Designing a minibinder against an avidin family protein

A lone arginine stands out at this site on an avidin family protein from Nitrosomonas. The surface is built mostly from beta strands, where hydrophobic side chains mix with threonines, aspartates and glycines.

Target sequence: MSTDFTNWQIFQSNEDVLIIHSTLNGDQLTGTVVTDDEELVGQLNGSVTGTGFGSIADFKIFWDDGSVGSYLGTLDHDIRLVGITFSVDDPVTQETFVSS

Starting minibinder, 74 residues: QSFYDLDGIEKVYPVLNGREMVLDDSDLDVILYDLFGKEAEEAIKKAKDKDKKKAAIIELLSEYFDQVRVEPKN

Folding the sequences together gives this model.
């Protein structure tokens, strides 16, 4: 069983929750993102390299407020993406994240 | 709140997709929990000193990351 990256969520250590609607075409990951409170909308673009356990996801979310979040993670044995995220404008401020 | 006894562990530096992360003890705690849960607890509890605890953490993280460095940069 594996995540197809169609309808999924990201939970961040700062308690932000992102709702993601995306498509994986080959390694290319694209989609739309909304915060769970619906206050902010963004566009996701990046890659997922590999299949299943040990795959690497490396993508950005371009938020409508002009900010950009960078996400780097790996798929665990439960096919959850685990990693770190930071704002491109302030890369020293980082959070951990996990998908579901 | 803390999932593991990471006393004596300062920072680890895993690499993924050619990019180095810097995980302090709070980030490390959450990453270990999300990836391993109770498996990491058992490995950390078995470590008899700080060096063995670091080695156990490196071994766990090496399953997912391309490399893991535990020494600070000069």

All structures and binding changes here come from computational prediction, and none is measured. Each mutant is made from, and compared with, the best design so far, called the working design. Mutations are always in the binder, and target residues are identified as such.

1. In the starting design, R19 forms a salt bridge with target D58, hydrogen bonds to target S70 and lies against target L72. D27 hydrogen bonds to target Q94 and touches target T96, while K38 has no lasting contact. In what direction, if any, would R19K+D27E+K38D move binding? Result: Sharply downward in the prediction, with no reliable bound arrangement. Both interface mutations preserve charge, so geometry may matter: lysine lacks arginine's flat, branched hydrogen-bonding group, and glutamate reaches farther than aspartate. The charge reversal at 38 could also contribute.

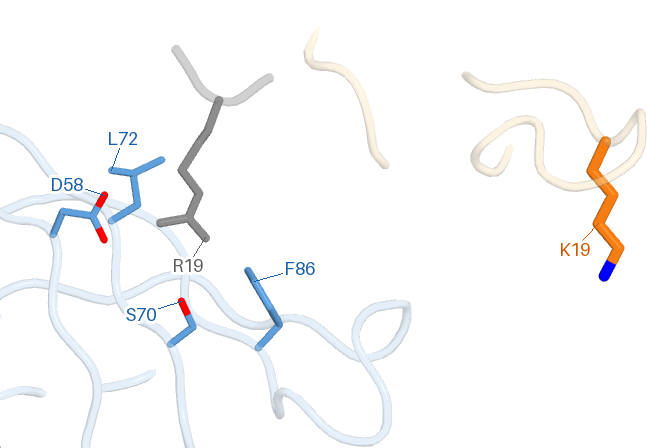
R19K is overlaid on the starting pose near target D58, S70, L72 and F86, with the old side chain gray, the new one orange and target residues blue. Throughout, dashed lines are the polar contacts of just the one model drawn; some don't hold up in repeat predictions, and the text doesn't count them.

2. M21 rests on target L72 and I84, and D27 meets target Q94 and T96. D34 touches target V82 and shares a backbone hydrogen bond with target R80. Does M21I+D27Q+D34E raise binding? Result: It does, as modelled, and this becomes the working design. E34 keeps the old contacts, adds a salt bridge with target R80 and reaches target V98. Q27 bonds to the backbone of target Q94 and stays on target T96, while I21 rests on target I84. Longer side chains on helix 1 plausibly span the gap better, though no mutation is tested alone.

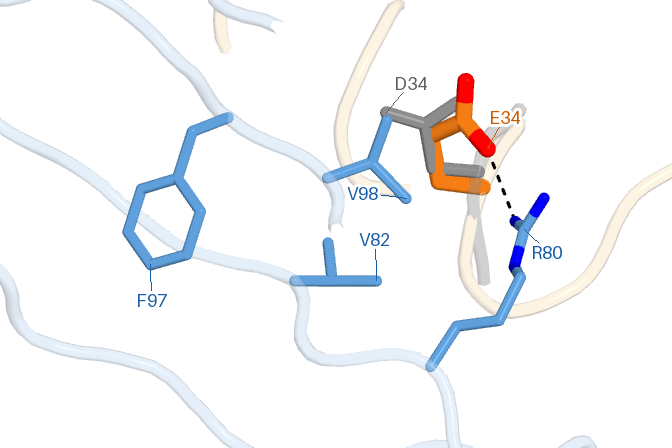
D34E is shown with target R80, V82, F97 and V98.

3. The loop residue N17 touches target I56 and hydrogen bonds to target D58. On helix 1, E34 pairs with target R80, and L35 lies against target D76 and V82. What does N17Y+E34F+L35S do to the interaction? Result: It loosens the predicted interaction greatly, and the binder finds no convincing placement. Aromatic rings replace polar partners while serine removes hydrophobic bulk, and any of these could be responsible.

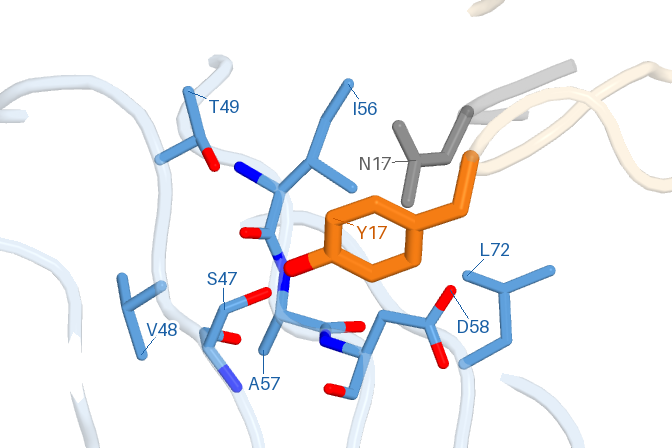
N17Y is overlaid on the working design's pose near target I56, D58 and L72.

4. N17 contacts target I56 and D58, I21 on strand 2 covers target I84, and Q27 bonds to the backbone of target Q94. Which way, if any, would N17F+I21Y+Q27T move binding? Result: Far downward by prediction, leaving the new contacts unknown. Phenylalanine cannot supply asparagine's side-chain hydrogen bond, tyrosine may crowd position 21, and threonine may fall short of the target backbone.

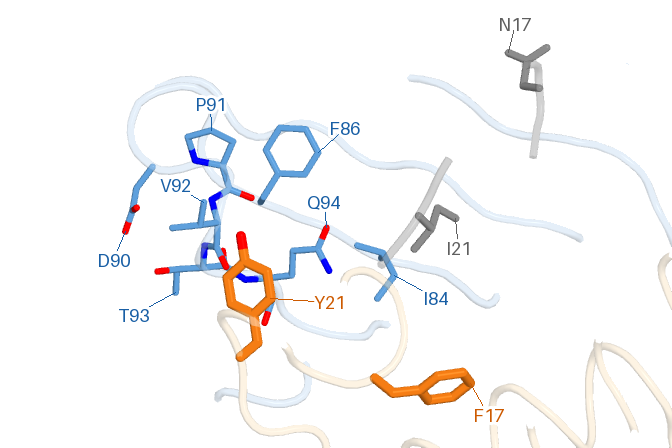
I21Y and N17F are overlaid on the working design's pose, with target I84, F86 and Q94 among the residues drawn.

5. Y64 on helix 3 lies against target T74 and D76 and hydrogen bonds to the backbone of target H77. K46 on helix 2 has no regular partner on the target. Does K46N+Y64F raise binding? Result: It does in the prediction, and both mutations join the working design. F64 gives up the hydrogen bond but nestles against target G54, T74, D76 and H77. N46 makes no lasting contact, and E34 loses its backbone bond with target R80. The ring may settle better without its hydroxyl, although an indirect effect of K46N remains possible.

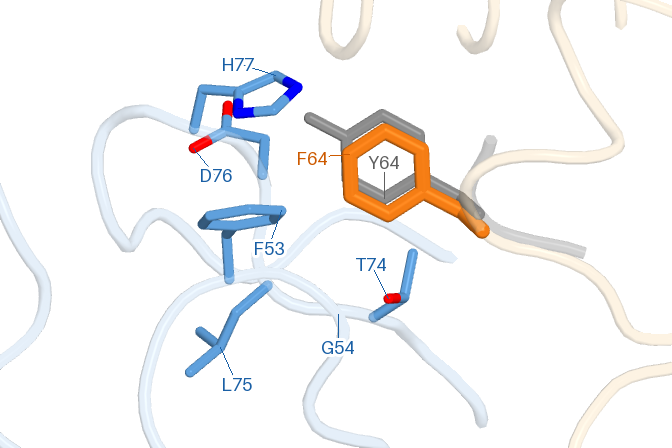
Y64F is shown with target F53, G54, T74, D76 and H77.

6. Q27 hydrogen bonds to target Q94, E63 hydrogen bonds to target H77, and F64 covers the patch around target G54 and T74. What does Q27N+E63A+F64H do to the interaction? Result: It loosens the computed interaction severely, and no dependable complex emerges. Asparagine shortens the reach at 27, alanine removes a hydrogen-bonding group, and histidine offers a smaller, more polar ring, so the losses may add up.

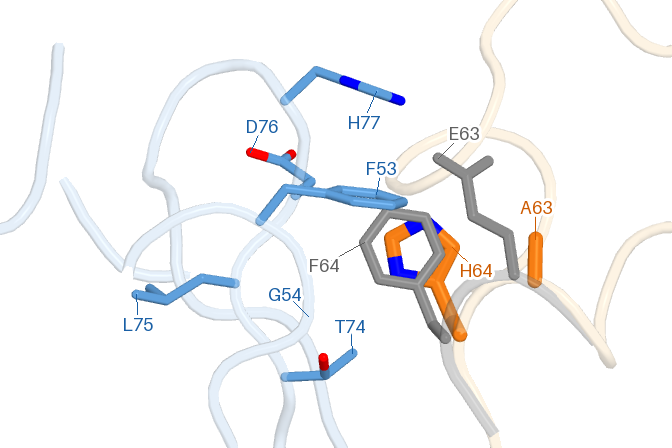
F64H and E63A are shown with target G54, T74, D76 and H77.

7. L16 on strand 1 sits over target I56, L72, G73 and T74. V30 touches target T96, and L35 touches target D76 and V82. In what direction, if any, would L16M+V30N+L35V move binding? Result: Steeply downward, as modelled, with the binder's position left uncertain. The mutations make these hydrophobic side chains more flexible, polar and shorter, respectively, which probably spoils their fit to the target's strands.

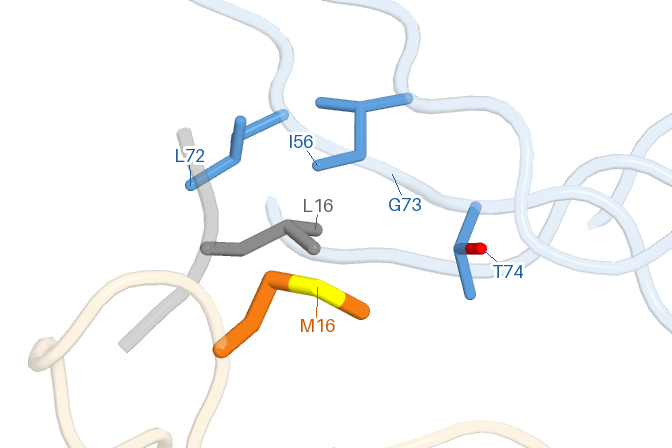
L16M is shown with target I56, L72, G73 and T74.

8. L23 only grazes target I84 and Q94. E34 pairs with target R80 and touches target V82 and V98, while L35 meets target D76 and V82. Does L23Y+E34M+L35I raise binding? Result: It doesn't; predicted binding falls a long way, without a trustworthy structure to inspect. Methionine resembles glutamate in length but cannot form a salt bridge, which is one plausible cause. Added bulk at 23 and altered branching at 35 are others.

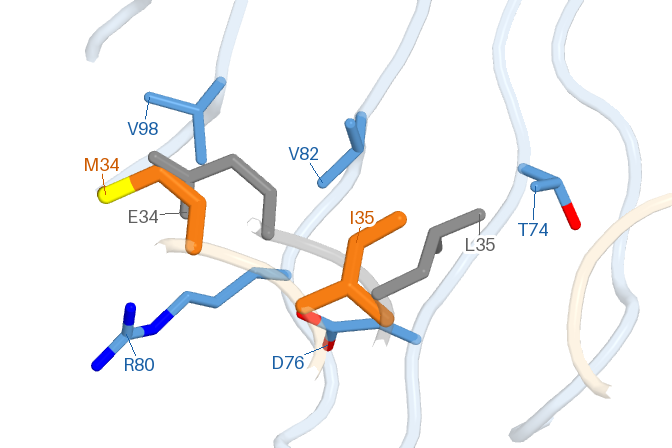
E34M and L35I are shown with target D76, R80, V82 and V98.

9. P14 on strand 1, K52 on helix 3 and P72 on strand 3 all lack persistent contact with the target. What does P14I+K52E+P72L do to the interaction? Result: It tightens the predicted interaction, and this mutant becomes the working design. The new residues also lack persistent contacts, but L23 now rests on target I84 and F65 on target T74, which L16 no longer touches. Direct contacts do not explain the gain. Proline lacks the backbone NH used in strand pairing, so replacing it may steady the binder's sheet.

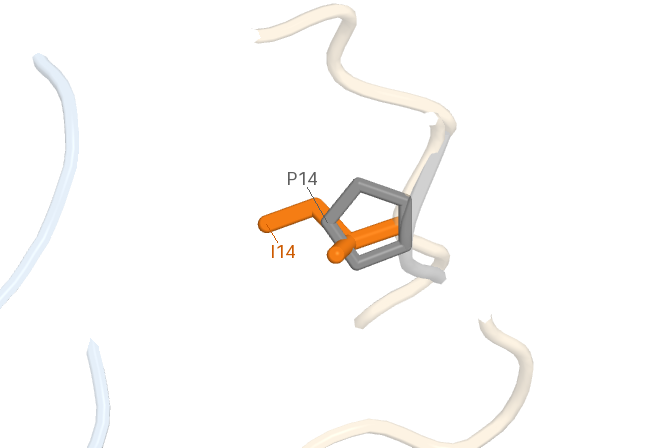
P14I is shown, with no target residue near enough to draw.

10. Q27 hydrogen bonds to both the backbone and the side chain of target Q94. E34 pairs with target R80, and F64 contacts target G54, T74, D76 and H77. Which way, if any, would Q27D+E34Y+F64Y move binding? Result: Strongly downward in the prediction. D27 loses the bond to the backbone of target Q94. Y34 stays on target V82 and V98 but trades the salt bridge for a backbone hydrogen bond. Y64 bonds to the backbone of target H77 and touches target F53 instead of G54. L23 also leaves target I84, and L35 leaves target D76. The new hydrogen bonds apparently cannot repay these losses.

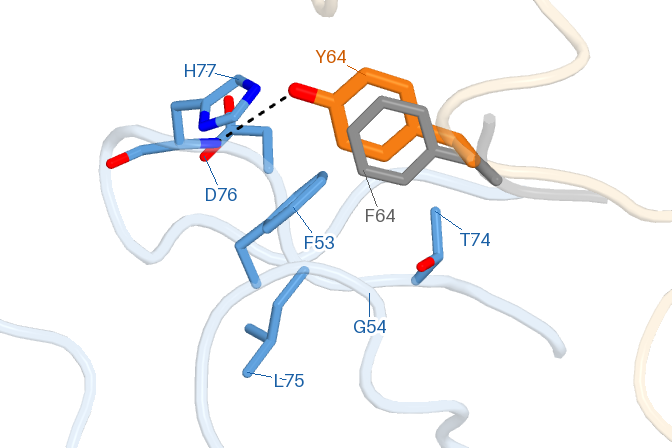
F64Y is shown with target F53, G54, T74, D76 and H77.

11. E34 forms its salt bridge with target R80, and neighboring L35 lies against target D76 and V82. Does E34K+L35R raise binding? Result: It doesn't; it lowers modelled binding drastically, and no clear docking arrangement remains. Lysine probably repels target R80. Arginine at 35 could in principle pair with target D76, but it also brings charge to the hydrophobic surface of target V82.

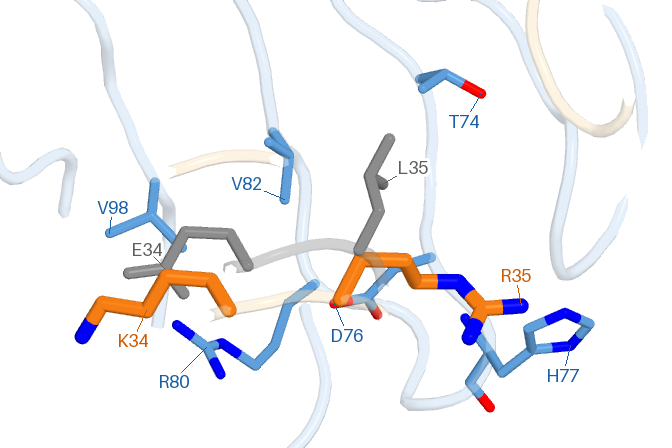
E34K and L35R are overlaid on the working design's pose near target D76, R80, V82 and V98.

12. L16 covers target I56, L72 and G73, R19 engages target D58, S70 and L72, and E63 hydrogen bonds to target H77. What does L16M+R19S+E63R do to the interaction? Result: It is predicted to loosen it greatly, with no credible view of the new contacts. Serine has neither the charge nor the reach for the salt bridge with target D58. That is a likely cost, though it cannot be separated from the other mutations.

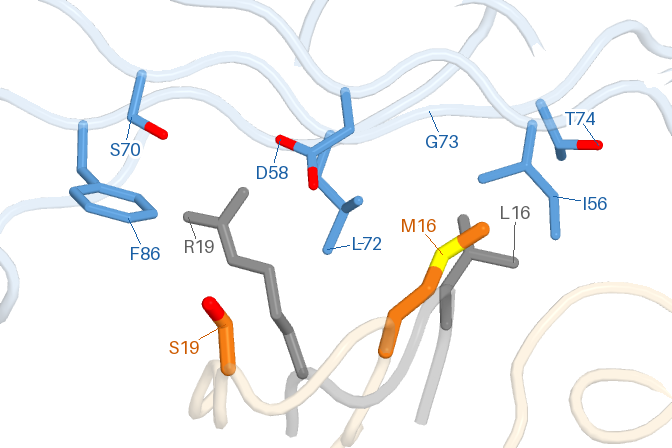
L16M and R19S are shown with target I56, D58, S70 and L72.

13. V22 on strand 2 makes a backbone hydrogen bond with target Q94, and F64 spans target G54, T74, D76 and H77. In what direction, if any, would V22Q+F64M move binding? Result: Downward, by a clear but moderate predicted margin. Q22 keeps the backbone bond, whereas M64 touches only target T74. Elsewhere, I21 loses a contact it has acquired with target L72, and E34 leaves target V98 while regaining its backbone bond with target R80. A flexible chain seems to cover the patch at 64 less well than a flat ring, although V22Q may share the blame.

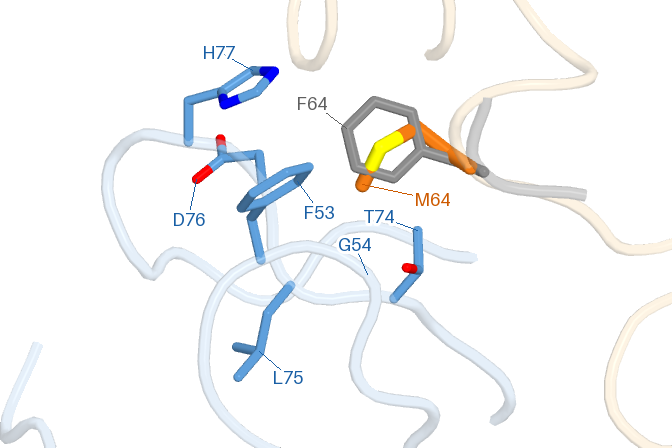
F64M is shown with target G54, T74, D76 and H77.

14. I14 has no consistent contact with the target, while L35 leans on target D76 and V82. Does I14V+L35K raise binding? Result: It doesn't; computed binding drops steeply, and the complex is poorly defined. Since I14V is a mild change outside the contact surface, lysine is the likelier cause. Position 35 appears to need nonpolar packing despite the nearby target aspartate.

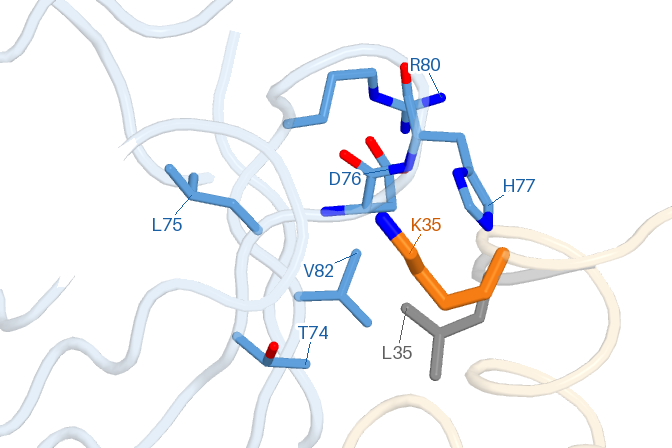
L35K is overlaid on the working design's pose near target D76, R80 and V82.

15. R19 bonds to target D58 and S70, V30 rests on target T96, and L35 meets target D76 and V82. What does R19N+V30Y+L35I do to the interaction? Result: It loosens the modelled interaction severely, and the binder cannot be placed with confidence. Short, neutral asparagine cannot reproduce the salt bridge, tyrosine may be too large for valine's space, and isoleucine may fit differently from leucine.

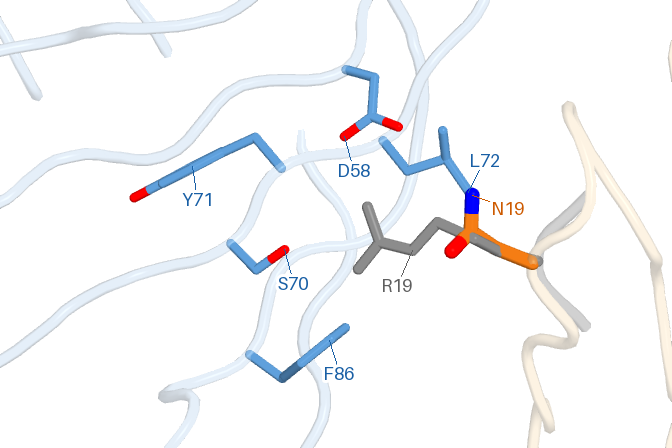
R19N is shown with target D58, S70, L72 and F86.

16. L16 sits against target I56, L72 and G73, and L35 against target D76 and V82. Which way, if any, would L16F+L35F move binding? Result: Far downward in the prediction, with no settled binding mode. Both positions stay hydrophobic, so size and shape probably matter, and at least one seems unable to accommodate a rigid ring.

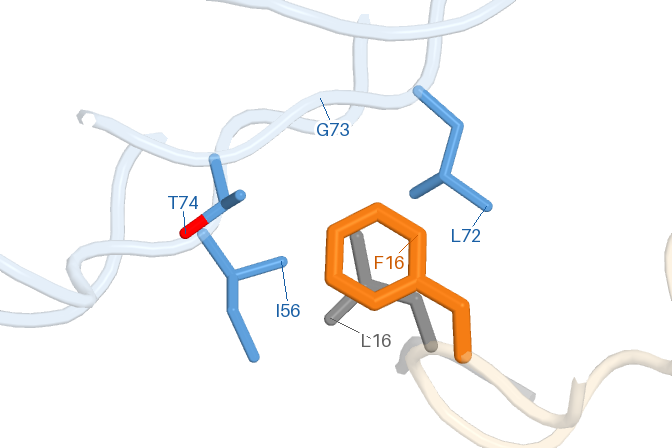
L16F is shown with target I56, L72, G73 and T74.

17. R19 and E34 form salt bridges with target D58 and R80, respectively, and L35 touches target D76 and V82. Does R19Q+E34F+L35I raise binding? Result: It doesn't; expected binding is much lower, and the new contacts cannot be read reliably. Glutamine can still hydrogen bond and phenylalanine can still pack, but neither is charged. Losing the salt bridges is a reasonable explanation, with L35I again a possible contributor.

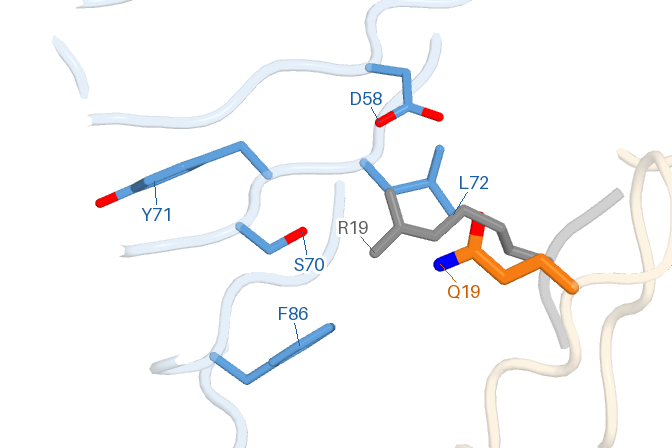
R19Q is overlaid on the working design's pose near target D58, S70, L72 and F86.

The best design overall is mutant 9, which carries P14I+M21I+D27Q+D34E+K46N+K52E+Y64F+P72L. It is predicted to bind far better than the start, with a confidently modelled interface.

Final sequence: QSFYDLDGIEKVYIVLNGREIVLDDSQLDVILYELFGKEAEEAIKNAKDKDEKKAAIIELLSEFFDQVRVELKN

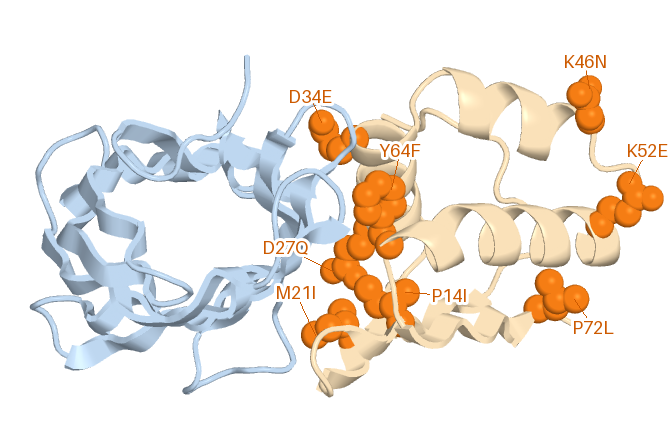
The final complex is shown with the target pale blue, the binder pale orange and the side chains that differ from the start as orange spheres.

For this target, the predictions favor closely fitted hydrophobic side chains across its strands. L16 covers target I56, L72 and G73, while I21 and L23 meet target I84. V30 and I31 rest on target T96, and L35 lies against target D76 and V82. At 64, the favored designs place phenylalanine over target G54, T74, D76 and H77.

The predictions also favor polar partners with the right charge and reach: arginine at 19 and asparagine at 17 for target D58, glutamate at 34 for target R80, and glutamine at 27 for target Q94. Hydrogen bonds from E63 to target H77 and from the V22 backbone to target Q94 complete the interface, and replacing the strand prolines may support it indirectly.

Predicted binding suffers in mutants that remove the salt bridges, put aromatic rings at 17, replace the leucines at 16 or 35, or give position 64 a more polar or flexible side chain. Because every mutant combines mutations, these preferences are firmer as a pattern than for any single position.